Side-chain replacements in a nanobody against a bacterial Mut7-C protein

The target is a bacterial ubiquitin Mut7-C domain-containing protein.

Target sequence: MPIITFNAFSFLQKKLKQKNIAYSNVTMDLAEGTCVSDLILGLGLTPGDVEVVFINGRVSSTNTIIADQDRIALVPHGTPGPYRVLLGFKNKQPDTLPRSE

Starting nanobody, numbered sequentially: QLQLVESGGGLVQAGGSLRLSCTASGFTATMGWFRQGPGKEREFVASIYIKHGEIYYADSVKGRFTISRDNAKNTLYLQMNSLKSEDTAVYYCAASVISFGPDGDNDDAYTYWGKGTRVTVSS

Modelled complex:
């Protein structure tokens, strides 16, 4: 059973507060094989509430299976641009391969 | 989506026994039983935390009801003994893929709910 650290940001905090769910550095036990979309539904949220998922500081798919000790952050749609930079969002263009493989 | 299917409800005389079952379609972190009697709010009955097998009962059922789980069948049970008329209710199986710790007696801690199974205890 994975043990994770959970964070939610911006408008998600209000939704979770209304459900009496903590949203900052929350330790949770998850059922084995739980993916991020299962976690979202388990929190009483919908997939449309969440724009970006971070697992261990990296953008990840909602289909990603959650591992023990993962740090998971949920970010809603409509997060303002400055917050996107602080949360580490990157509008990355494809890298040019700088050398031969 | 996790799905829960209850069975085992029925009509029983006071002092009798019933065993309820709930089969889950996937893995869970916490499972529990709730009930709603006629004209009453839904109330906690019993819960089990899967990781360590910690079990909690409502005071009104302690010593009479036993919660258990068959991990191989992914099935939750409620053995109800010494039934009283006040135990008449629709019994709901509830589950979460998330465990927040010992607050399993709050129905807000559960995301997935069965349709319920009716228990009627006659005098």

All structures and binding effects here are computed rather than measured, and may be mistaken.

Step 1. The F27Y+I98N variant should bind the target far less tightly than the starting design. Binder I98 sits against target M28, L30, L39, G42 and L43, whereas binder F27 only grazes target A31 and E32. The variant cannot be placed reliably. A polar amide plausibly suits this hydrophobic patch poorly, although neither replacement is tested alone.

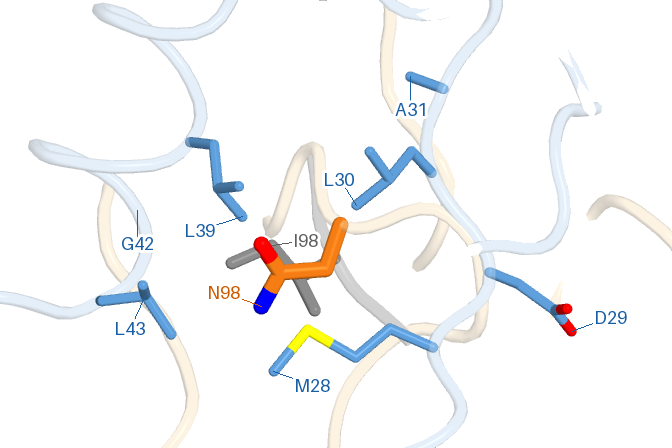
I98N, overlaid on the earlier pose near target M28, L30, L39 and L43, with the old side chain gray, the new one orange and target residues blue. These views use one predicted model apiece and draw its polar contacts as dashes; the text follows the consensus of the predictions, so the two can differ.

Step 2. According to the structural model, F27P+I50T+I98F decreases binding. No dependable pose emerges. Phenylalanine keeps position 98 hydrophobic but may not fit the space isoleucine fills. Threonine also offers target M1 less nonpolar surface than binder I50 does, and proline may distort the binder's loop.

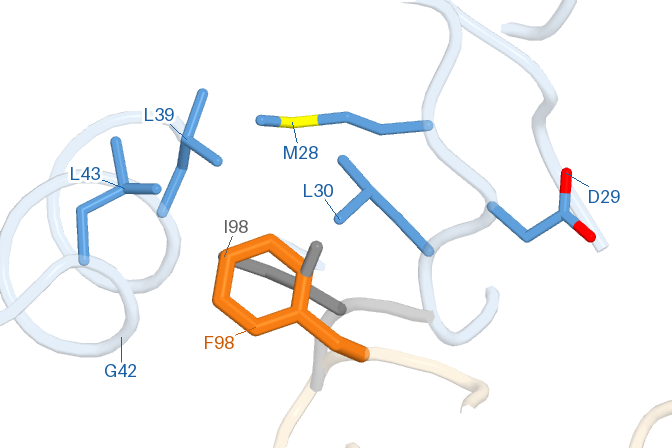
I98F among target M28, L30, L39 and L43.

Step 3. If T111V were made, binding would probably be severely compromised. Binder T111 rests on target G42 and hydrogen-bonds to its backbone. Valine is similar in size but lacks the hydroxyl, so it may leave that backbone without a polar partner, though the variant's pose is too uncertain to show this.

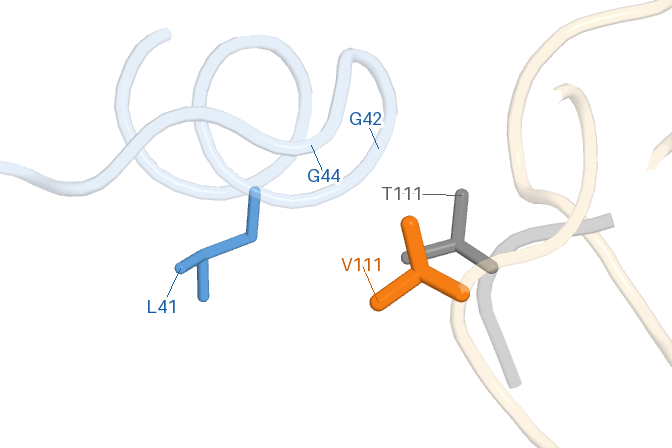
T111V beside target L41, G42 and G44.

Step 4. T28W+V97F+D108L is predicted to leave the nanobody a much weaker binder. Binder V97 lies against target A31, their backbones hydrogen-bonded, while binder T28 and D108 make little or no contact. The variant has no settled pose, but an aromatic ring may crowd the backbone pairing. The starting design remains the current lead.

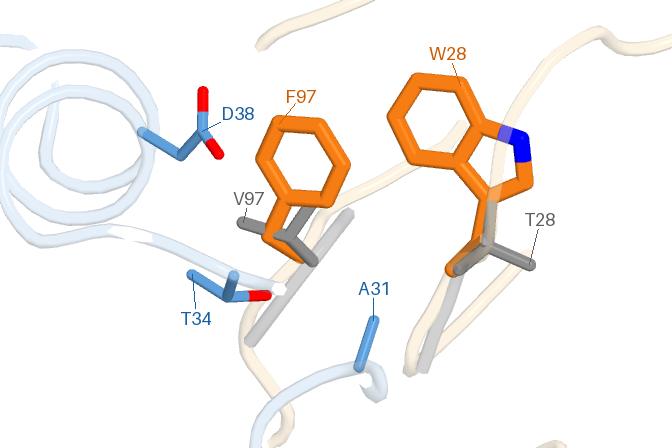
V97F and T28W with target A31, T34 and D38.

Step 5. For the K51R+S96N+F100M variant, predicted affinity rises sharply relative to the current lead. Binder R51 keeps lysine's salt bridge to target D29 and contact with M1, adding a hydrogen bond to the M1 backbone and packing against I3 and D29. Binder N96 touches target G42 and bonds to its backbone, where serine had no steady contact. Binder M100, like phenylalanine, covers target I21 and M28, while binder A29 loses target M1. The new hydrogen bonds may explain the gain, but no replacement is isolated. All three are carried forward.

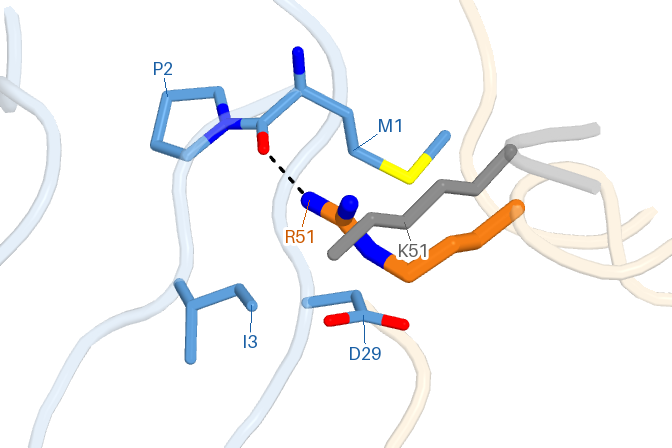
K51R with target M1, P2, I3 and D29.

Step 6. With F27Y+I98D, binding is expected to fall far below that of the current lead. No reliable complex is obtained. Binder position 27 is peripheral, so the likelier cause is the cost of burying a charge where isoleucine meets the target's methionine and leucines.

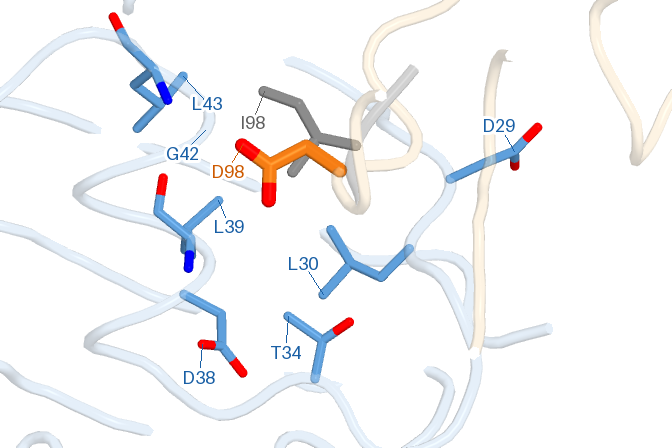
I98D, overlaid on the earlier pose near target L30, L39, G42 and L43.

Step 7. The T28V+V97G variant should bind far less tightly than the current lead. Binder T28 hardly reaches the target, but binder V97 now contacts target D38 as well as A31. Glycine would remove that packing and could loosen the paired backbone, although the variant's placement is unresolved.

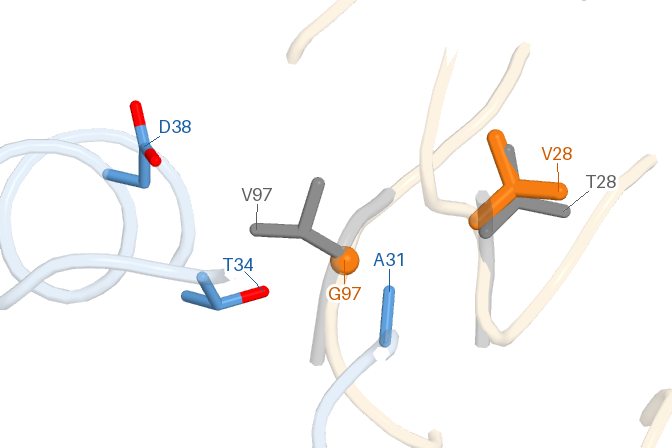
V97G and T28V, overlaid on the earlier pose near target A31, T34 and D38.

Step 8. According to the structural model, T111A increases binding. In the current lead, binder T111 touches target G42 without a hydrogen bond, which binder N96 now supplies. Alanine keeps the contact, and binder M100 additionally reaches target V26. With the hydroxyl apparently dispensable, unlike in step 3, a smaller side chain may allow a closer fit. T111A is carried forward.

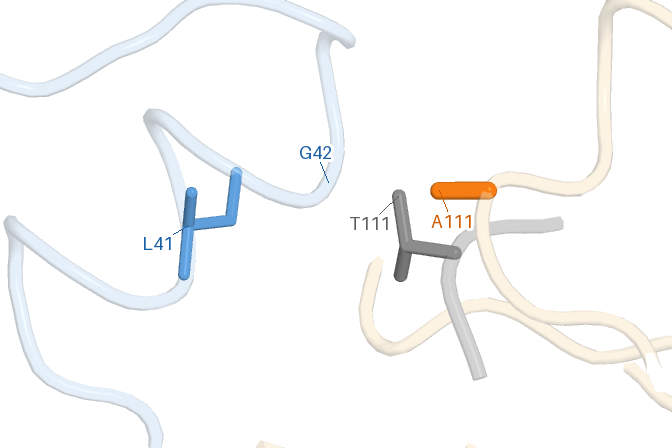
T111A beside target L41 and G42.

Step 9. If D108S were made, binding would probably be about unchanged. Binder D108 only brushes target K19 and N20, and serine makes no lasting contact, so little appears to be lost. The replacement is not kept.

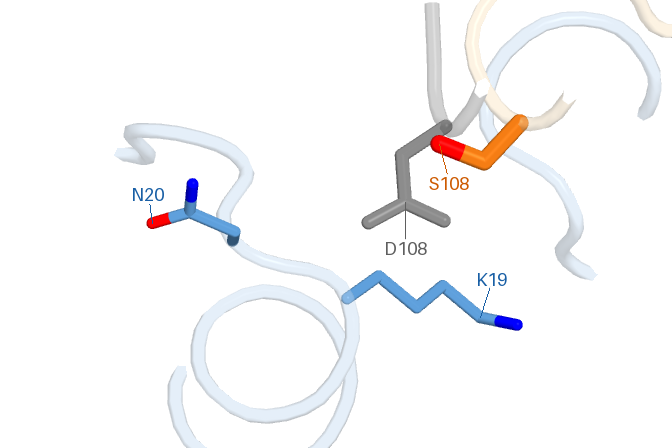
D108S near target K19 and N20.

Step 10. D108E is predicted to leave the nanobody about as good a binder. Glutamate carries the same charge on a longer side chain, yet turns aspartate's glancing approach to target K19 and N20 into no steady interaction. The current lead keeps D108.

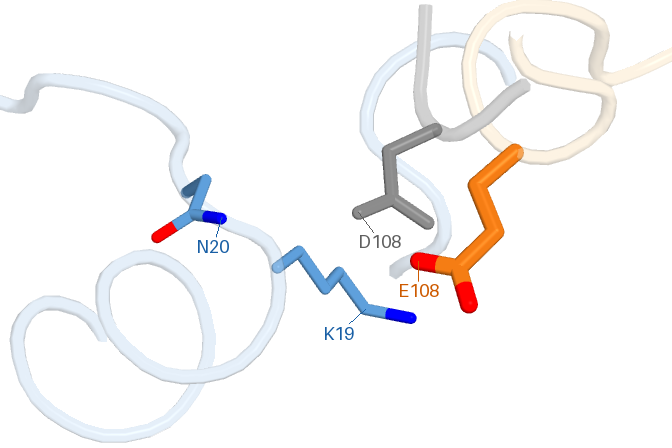
D108E near target K19 and N20.

Step 11. For the R51I+V97Y variant, computed affinity falls steeply. Isoleucine cannot reproduce binder R51's salt bridge to target D29 or its hydrogen bond to target M1. Tyrosine may crowd the pairing with target A31, as proposed for phenylalanine. Either could be responsible, and no trustworthy pose is available.

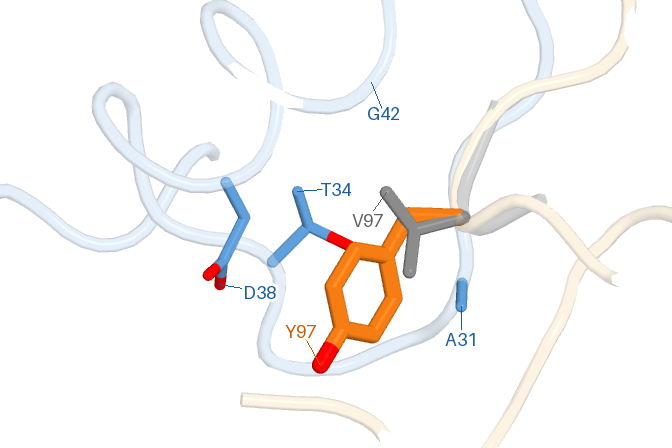
V97Y with target A31, T34, D38 and G42.

Step 12. With I50V+N96D+G104Q, binding is expected to decrease relative to the current lead. Binder V50 still touches target M1, and binder position 104 remains without steady contact. Binder D96 stays against target G42 but loses the hydrogen bond, plausibly because aspartate lacks asparagine's donor group. That loss may account for the decline.

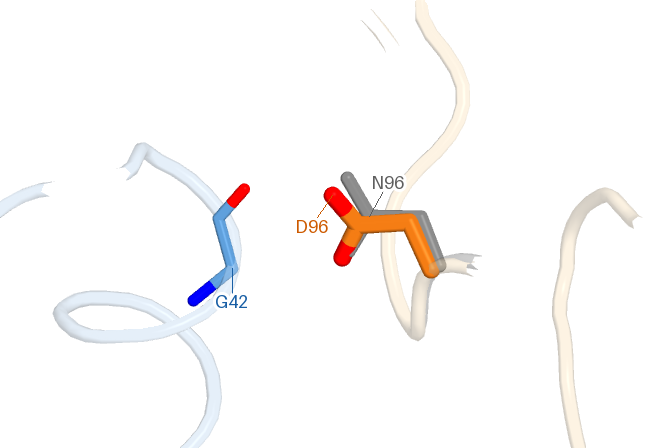
N96D beside target G42.

Step 13. The Y49R+G104Q variant should bind more tightly than the current lead. Binder R49 forms a salt bridge to target D29 alongside binder R51, where tyrosine had no stable contact. Elsewhere, binder A29 meets target L30, and binder N106 hydrogen-bonds to the backbone of target K19. Binder Q104, like glycine, has no steady partner, so arginine is the likelier contributor, though an indirect effect of glutamine is possible. Both are carried forward.

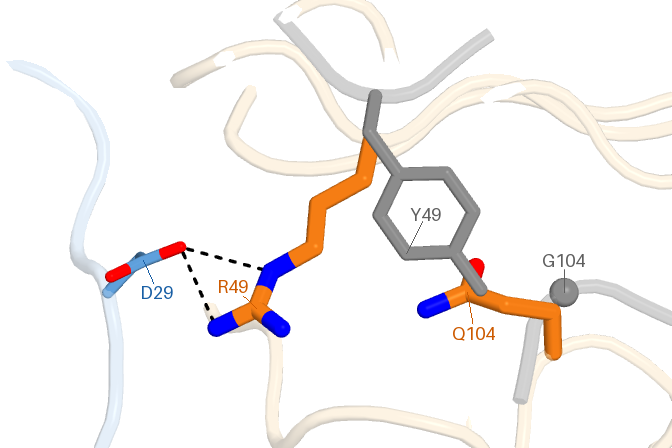
Y49R and G104Q with target D29.

Step 14. According to the structural model, D103P+D108N leaves binding essentially unaffected. Proline gives up a faint contact with target N20, and asparagine only skims target K19 and I21, where aspartate rested on K19. Binder N106 loses its hydrogen bond, while binder A29 gains contact with target D29. These shifts may be minor or may offset each other. Neither replacement is kept.

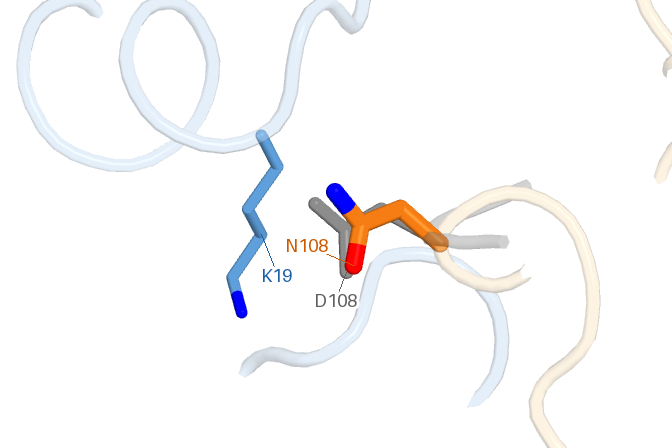
D108N near target K19.

Step 15. If R51K+S99D were made, binding would probably be compromised. Lysine keeps the salt bridge but loses the hydrogen bond to target M1 and packing against I3 and D29. Binder D99 preserves serine's backbone pairing with target D29 but brings like charges together. The binder's R49 salt bridge disappears, as do its contacts from A29 to target L30 and from M100 to target V26. New contacts from binder Q1, H52 and V97 to target L41, D29 and T34, respectively, apparently do not compensate.

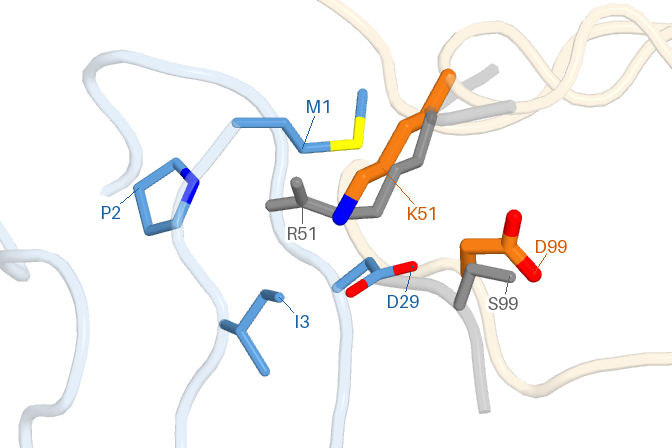
R51K and S99D with target M1, I3 and D29.

Step 16. T28Q+N96L is predicted to leave the nanobody a much weaker binder. Its position on the target is undetermined. Leucine cannot make asparagine's side-chain hydrogen bond to target G42, a more plausible cause than altering binder T28, which scarcely meets target M1 and A31.

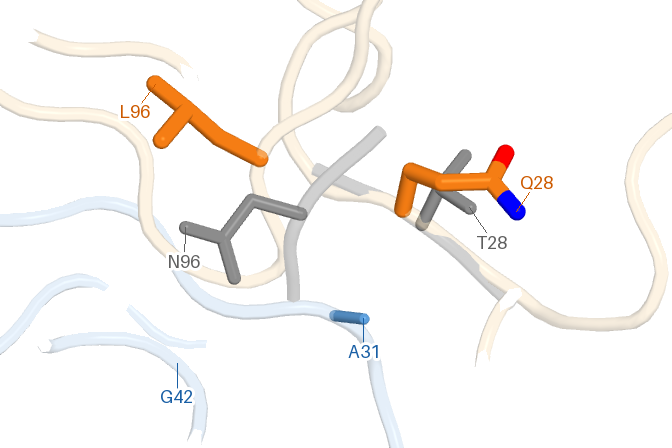
T28Q and N96L with target A31 and G42.

The best design is that of step 13. It carries Y49R+K51R+S96N+F100M+G104Q+T111A and is predicted to bind far better than the start, with a confidently modelled interface.

Final sequence: QLQLVESGGGLVQAGGSLRLSCTASGFTATMGWFRQGPGKEREFVASIRIRHGEIYYADSVKGRFTISRDNAKNTLYLQMNSLKSEDTAVYYCAANVISMGPDQDNDDAYAYWGKGTRVTVSS

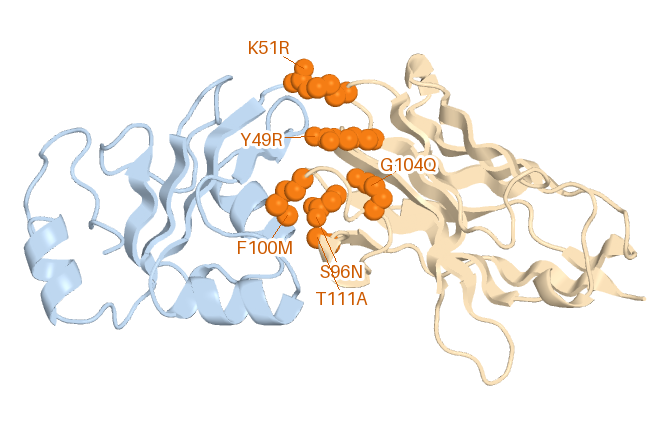
The final complex, with the target pale blue, the binder pale orange and side chains that differ from the start as orange spheres.

The predictions favor a binder whose residues 97 and 99 pair backbone to backbone with target A31 and D29, supported by medium-sized hydrophobic side chains. Binder V97 lies against target A31 and D38, binder I98 against target M28, L30, G42 and L43, and binder M100 against target I21, V26 and M28. Around this core, they favor arginines at binder positions 49 and 51 facing target D29, with binder I50 on target M1. Target G42 is best served by a hydrogen-bond donor, asparagine, at binder position 96 and, once that is present, a small alanine at 111. Binder position 108 tolerates several polar residues.

The predictions disfavor polar or aromatic residues at binder position 98, glycine or aromatics at 97, an acid at 99, loss of R51 or N96, and valine at 111 in the starting design. Except for the last, these cautions are inferred from replacements made in combination.